# Mutating a minibinder against a CxxC motif-containing protein

This site mixes charged side chains, nonpolar patches and backbone polar groups. A binder must cover the greasy parts without depriving the polar ones of partners when water leaves. The target is a CxxC motif-containing protein from Eubacteriales, possibly a single domain of it, and the binder has 71 residues.

Target sequence: MVKKEYICIVCPNSCRLEVTDDHGRLTVEGAGCKLGVAHGEKEYKSPERMLTTTVNIEGGTHRRLPVISDRELPRDKMEDCLKVLYSRTLKAPVACGQVIEQNICGTGVDIVASRSMKERG

Starting binder: GDDEDEVMVAINEVGGKYKLVIDDDEVEAPSEEALVALLRRRLSRKLRRALAAALAENGGNFDNFMFIARR

The two are predicted to dock like this:
């Protein structure tokens, strides 16, 4: 039996949800509405997500560049992708939308800059 | 400059720990409780309220979370 807690984002009450997985049977508790139940189940079952993180960058106005994937990645690939990105050091300048890593970890997904970074003047 | 008025917060869970980046500073938190303590210490009350709202939109999960807002 696995339990995971989430904060509901569906309404302003911010209900604290508890999702229990008992051999594939999901139960959502603490939801204040039907949409909160569906949200809790989606969070637990979602096999894919956009990846967002930072990558080291040299010669820029800052030392960390925000990046995001161009489509959803399988959750079981997230840690491998993060390890690749954490090992990179980029060189400024970088344009918003510029591809930082193509086909990351063989997923067919590209990682792009979510902000521009100018060279340090 | 105008971009100096923003804060960037990024959080990723790796190996059961949290990697927290605030602007150029990187810190590792060994637990969610430690992560929350760091956020409370480093962010203004205004920013913590904005971050909590953004976190709720991310399903209430600190993993794989990016937040950029004006100070």
């Amino acid at each position: 039996m696995v339990k995971k807690e989430y904060i509901c984002i569906v309404c302003p009450n911010s209900c604290r949800l508890e999702v229990t997985d008992d051999h594939g049977r999901l139960t959502v508790e603490g939801a204040g509405c039907k949409l909160g139940v569906a949200h809790g189940e989606k969070e637990y079952k979602s096999p894919e997500r956009m990846l967002t993180t930072t990558v080291n960058i040299e010669g820029g106005t800052h030392r960390r560049l925000p990046v995001i994937s161009d489509r959803e990645l399988p959750r079981d690939k997230m840690e491998d992708c993060l390890k690749v990105l954490y090992s990179r050091t980029l060189k400024a300048p970088v344009a918003c939308g510029q591809v930082i890593e193509q086909n990351i970890c063989g997923t067919g997904v590209d990682i792009v800059a979510s902000r521009s970074m100018k060279e340090r003047g | 400059g105008d971009d100096e008025d923003e804060v960037m917060v990024a959080i990723n869970e790796v190996g059961g720990k949290y990697k927290l980046v605030i602007d150029d500073d990187e810190v590792e938190a060994p637990s969610e409780e430690a992560l929350v303590a760091l956020l409370r210490r480093r962010l203004s009350r205004k920013l913590r309220r904005a971050l909590a709202a953004a976190l709720a939109e991310n399903g209430g999960n600190f993993d794989n979370f990016m937040f950029i807002a004006r100070r």

All structures and binding effects here are computed, not measured. Mutations are always in the binder, and each mutant is built on and compared with the running best, initially the starting binder.

## E6D/N58K/G60A

Binder E6 forms a salt bridge with target R115, while N58 and G60 make no lasting contact. Predicted binding is unchanged, so the starting binder stays. The shorter D6 keeps the bridge in a shifted pose, suggesting that charge matters more than reach here.

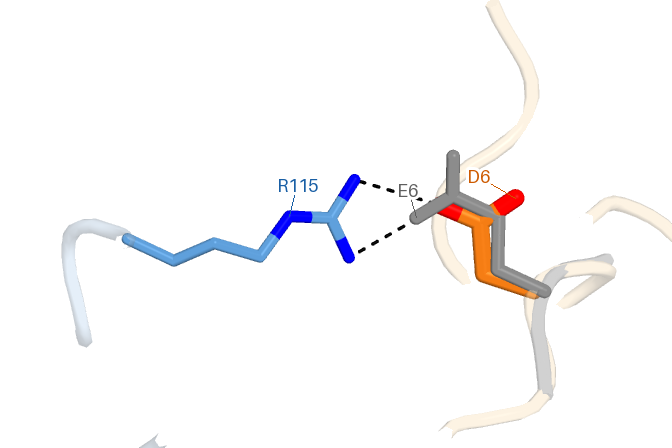
E6D near target R115, with the old side chain gray, the new one orange and target residues blue. These views use one predicted model apiece and draw its polar contacts as dashes; the discussion ignores those that don't recur across predictions.

## A10S/E57D/N64K

Binder N64 hydrogen-bonds to the backbone of target M50 and T52, A10 grazes target T54, and E57 is free. Predicted binding is greatly reduced, and the complex cannot be modelled reliably. Lysine cannot accept hydrogen bonds as asparagine does, one possible cause.

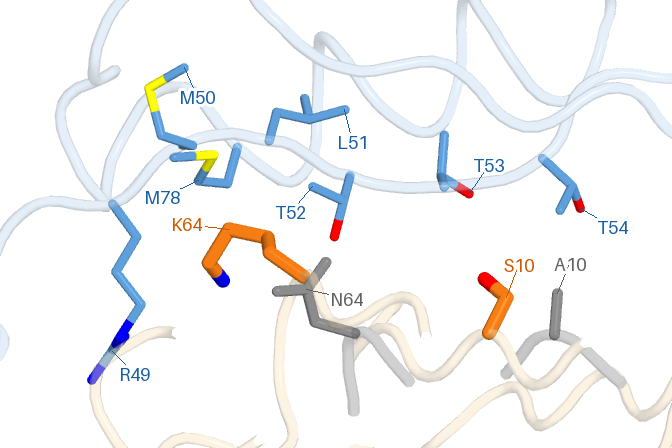
N64K and A10S near target M50, T52 and T54.

## E57A/G59Y/M66Q

Binder M66 lies against target T52, T53 and P66; E57 and G59 have no partner. The combination is computed to be strongly unfavorable. Q66 still touches target P66 and hydrogen-bonds to target S114 and the T53 backbone, but these bonds may not repay the lost nonpolar cover.

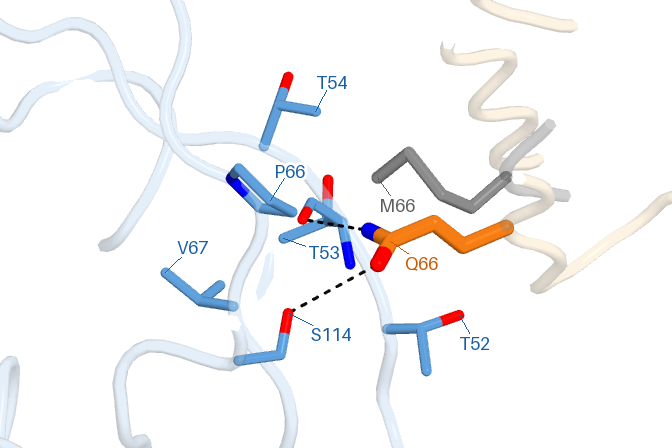
M66Q near target T53, P66 and S114.

## N12Y/G60A/I68F

Binder N12 hydrogen-bonds to target T53, Y86 and the T52 backbone, and touches L82. Binder I68 leans on target R115, and G60 is free. Predicted binding is sharply reduced, with no trustworthy pose. A bulky ring plausibly disrupts the asparagine's network, though I68F could contribute.

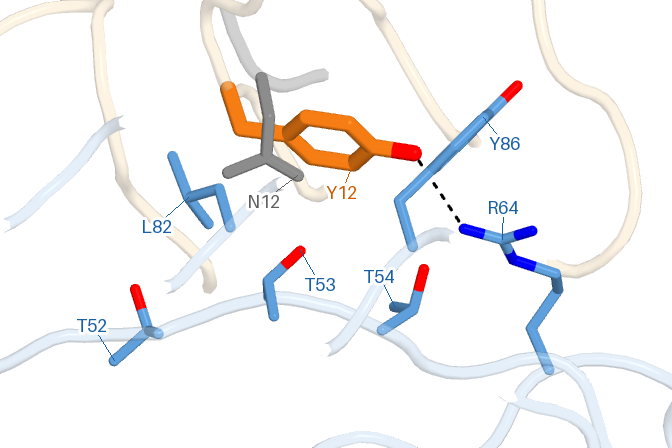
N12Y near target T52, T53, L82 and Y86.

## K19R/D24G/D63S

Binder K19 rests on target Y86, D24 contacts target H62 and hydrogen-bonds to R63, and D63 brushes target R49. Predicted binding is reduced. In the shifted pose, G24 keeps only a backbone bond to target R63 and S63 makes no contact. R19 stays on target Y86 but nears R64, where like charges may repel.

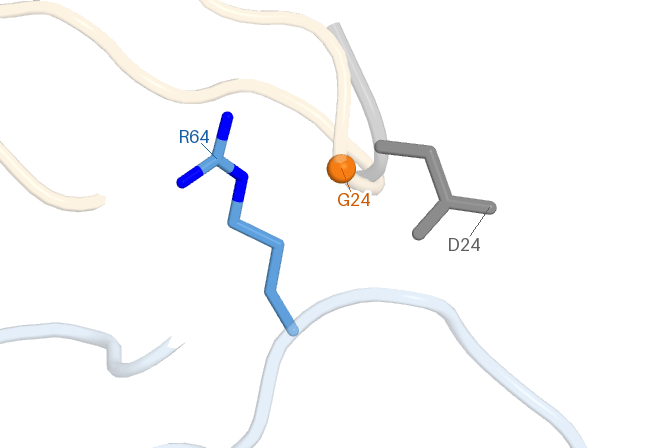
D24G near target R64.

## M8L/A56I/N58Y

Binder M8 covers target T54 and P66, whereas A56 and N58 have no steady partners. Together the mutations are computed to be very unfavorable. I56 reaches target L35, A38, H39 and K42, but the pose moves and L8 scarcely meets its old partners. The new patch may come at the expense of the strand contacts.

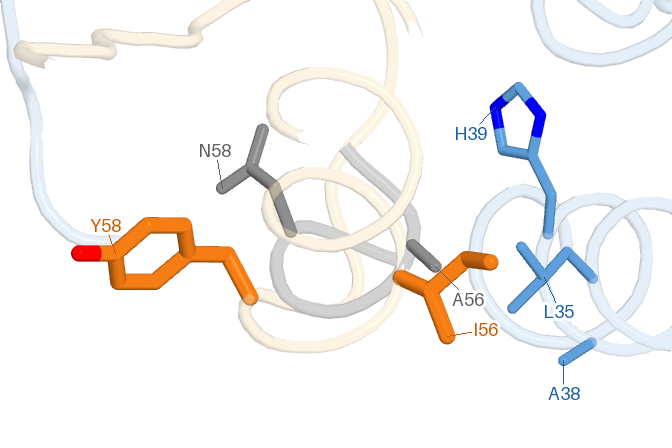
A56I and N58Y with target L35, A38 and H39.

## D2L/V14L/E26F

Binder D2 is free, V14 touches target E79 and Y86, and E26 forms a salt bridge with target R64. Predicted binding is improved, making this the running best. As the pose shifts, L2 meets target H62, L14 adds target K83, and F26 lies against target R64 and Y86. Nonpolar contact with rings and long charged side chains probably helps, although no single mutation can be credited.

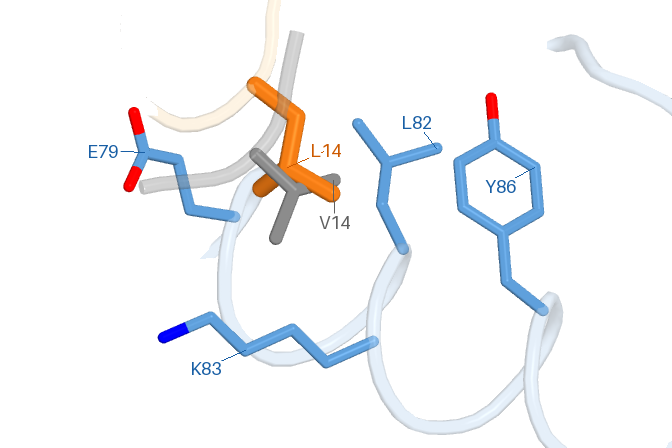
V14L near target E79, L82, K83 and Y86.

## V21T/G59R/D63S

In the running best, binder V21 touches target T54 and R64, and G59 shares a backbone hydrogen bond with target E43. Binder D63 holds target R49 through a salt bridge and a backbone bond. Predicted binding is severely reduced, and no dependable pose emerges to show why.

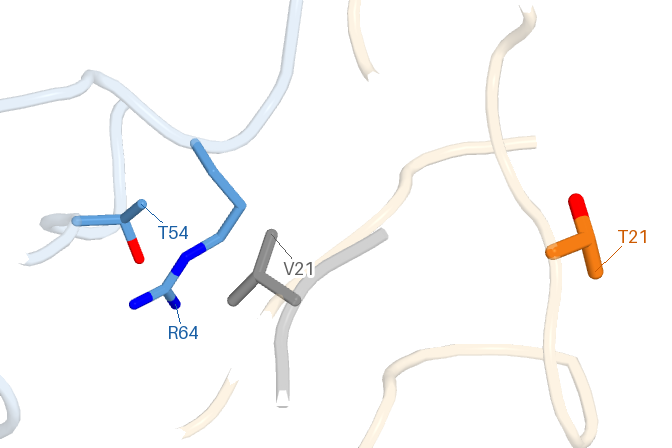
V21T near target T54 and R64, overlaid on the earlier pose.

## G1S/F26E/M66L

The binder G1 backbone bonds to target R115 and S116, F26 covers target R64 and Y86, and M66 spans target T52, T53 and P66. This set is computed to be unfavorable. The pose shifts: E26 regains its salt bridge but leaves target Y86, L66 loses target T53, and S1 loses target S116. The bridge seemingly cannot offset these losses.

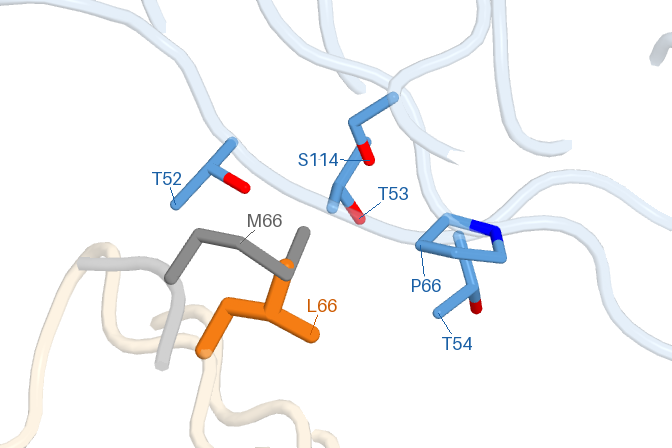
M66L near target T52, T53 and P66.

## G15D/V21T/G59R

Binder G15 skims target E79, V21 touches target T54 and R64, and G59 bonds to the target E43 backbone. Predicted binding is improved, and all three mutations are carried forward. D15 forms a salt bridge with target K83 despite nearby E79, and T21 adds a hydrogen bond to target T54. R59 lies along target S46 and the like-charged R49, whose bridge to binder D63 disappears.

V21T/G59R fared badly alongside D63S, so the difference lies in adding D15, keeping D63, or both.

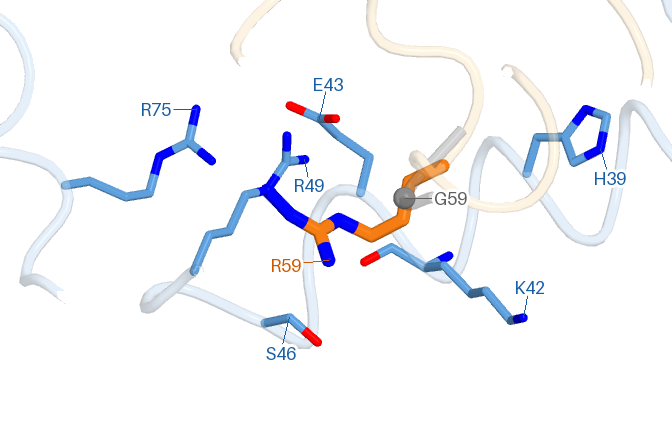
G59R near target E43, S46 and R49.

## M8L/D24Q/R59Q

Binder M8 touches target T54, R64 and P66, D24 touches target H62 and R63, and R59 touches target S46 and R49. Predicted binding is essentially unchanged, and the running best stands. L8 keeps methionine's partners, Q24 retains the bond to the target R63 backbone, and Q59 moves to target H39 and K42. Leucine can apparently serve at position 8, so M8L alone may not explain the earlier loss.

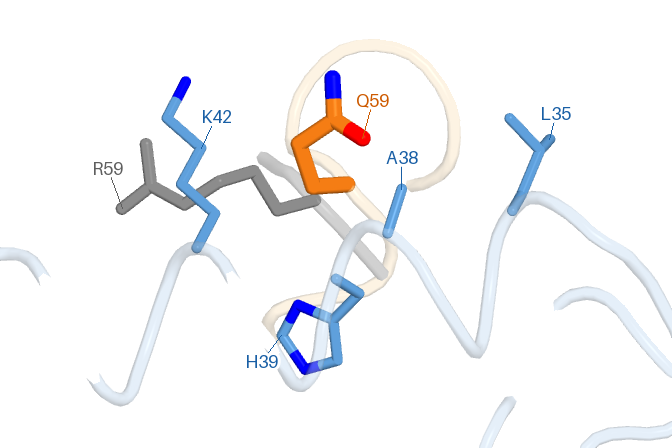
R59Q near target H39 and K42.

## E6K/N12Y/R59H

Binder E6 pairs with target R115, N12 bonds to target T52, T53 and Y86, and R59 lies by target S46 and R49. The result is computed to be highly unfavorable. The pose changes, with K6 losing the salt bridge and H59 moving to target E41. Y12 reaches target R49 and M50 but abandons T53 and Y86. Charge reversal and the broken network are both plausible causes.

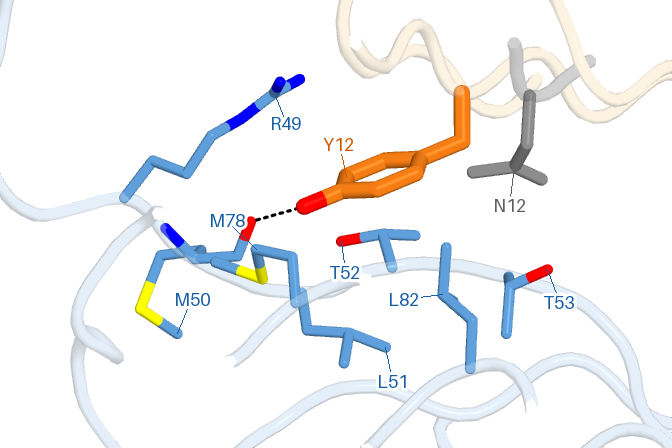
N12Y near target R49, M50, T52 and L82.

## R45P/R59K/M66R

Binder R45 sits in a helix without a target partner, R59 meets target S46 and R49, and M66 covers target T52, T53 and P66. Predicted binding is heavily reduced, leaving no credible pose. Proline may break the helix, and arginine brings charge to a position that seems to prefer nonpolar contact.

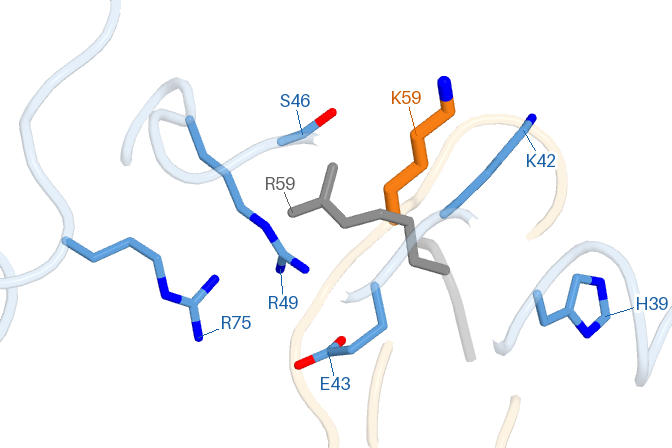
R59K near target S46 and R49, overlaid on the earlier pose.

## M8L/N12F/L39Y

Binder M8 lies on target T54, R64 and P66, N12 makes its hydrogen bonds, and L39 touches target I9. Predicted binding is much reduced. F12 keeps only target L82, L8 loses target T54, and Y39 loses contact altogether. Phenylalanine's ring cannot replace the amide's hydrogen bonds, which likely contributes.

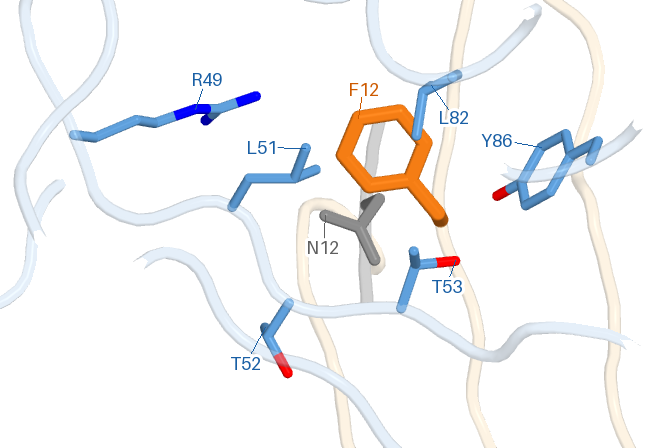
N12F near target T52, T53, L82 and Y86.

## N12H/R48Q/A52E

Binder N12 links target T52, T53 and Y86, R48 grazes target I9, and A52 touches target V10. The trio is computed to be unfavorable. H12 preserves the bond to the target T52 backbone but not those to T53 and Y86, while Q48 and E52 make no contact. Histidine appears to be only a partial substitute for asparagine.

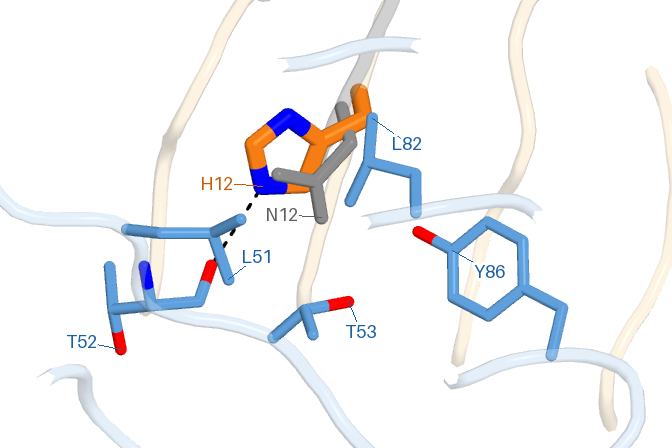
N12H near target T52, T53, L82 and Y86.

## D23A/E33H/E57D

Binder D23, E33 and E57 lightly touch target R64, I7 and K42, respectively. Predicted binding is drastically reduced, and the binder cannot be placed with confidence. Such faint contacts do not explain the loss.

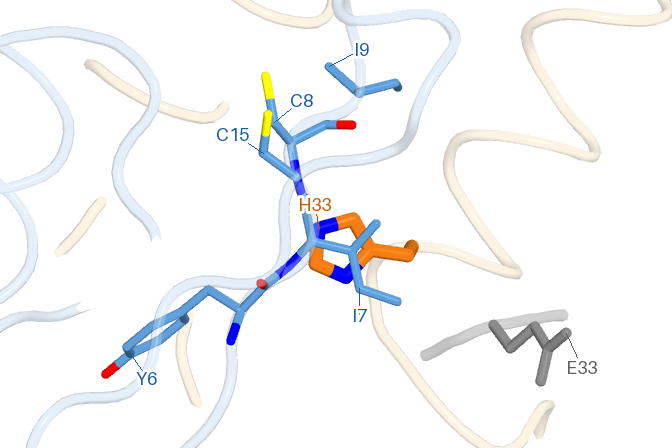
E33H near target Y6, I7 and I9, overlaid on the earlier pose.

## L2G/R40F/F62I

Binder L2 rests on target H62, R40 bonds to the target C11 backbone, and F62 brushes target I7. Predicted binding is about unchanged, so the running best is retained. In a shifted pose, the G2 backbone bonds to target H62, while F40 and I62 make no contact. These peripheral side chains seem replaceable.

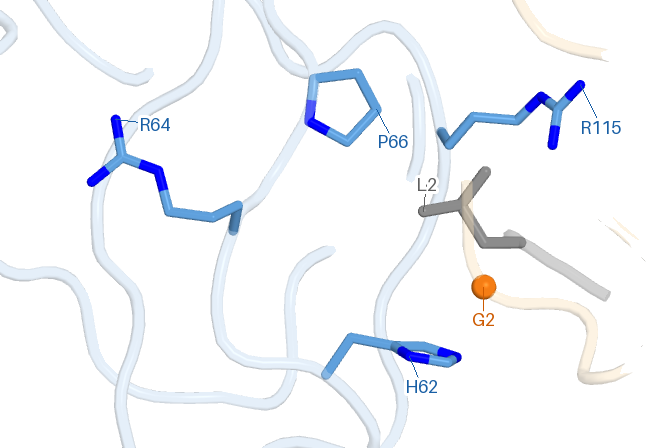
L2G near target H62, R64, P66 and R115.

## The overall best design

The best design carries D2L/V14L/G15D/V21T/E26F/G59R. Its predicted binding is improved over the start, and its interface is modelled with confidence.

Final binder: GLDEDEVMVAINELDGKYKLTIDDDFVEAPSEEALVALLRRRLSRKLRRALAAALAENRGNFDNFMFIARR

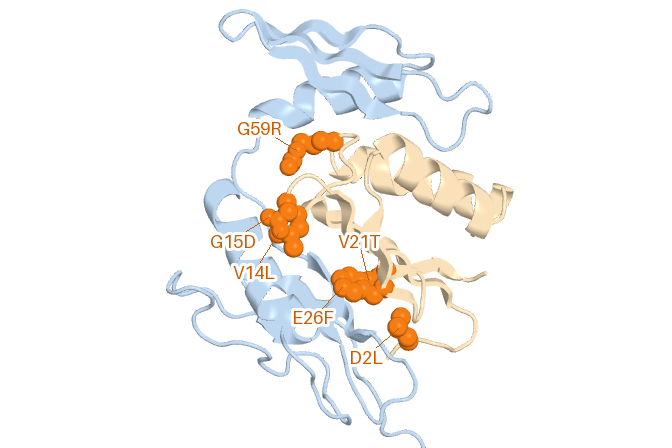
The final complex, with the target pale blue, the binder pale orange and side chains that differ from the start as orange spheres.

## What this target wants from a binder

Because mutations came in groups, each preference is an inference. Around the target's T52–T54 strand, the predictions favor asparagine at binder positions 12 and 64 for hydrogen bonding, methionine at 66, and methionine or leucine at 8. Every mutant altering 12, 64 or 66 has reduced predicted binding.

Around this center, they favor leucine at binder 14 and phenylalanine at 26 against target Y86, with threonine at 21 bonding to target T54. Acidic side chains suit binder 6 and 15, opposite target R115 and K83, and D63 seems worth keeping. Binder positions 2, 40 and 59 appear more permissive.

The predictions argue against rings at binder 12, polar or charged side chains at 66, and positive charge at 6 or 64. New contacts elsewhere seem a poor trade for disturbing the central hydrogen bonds.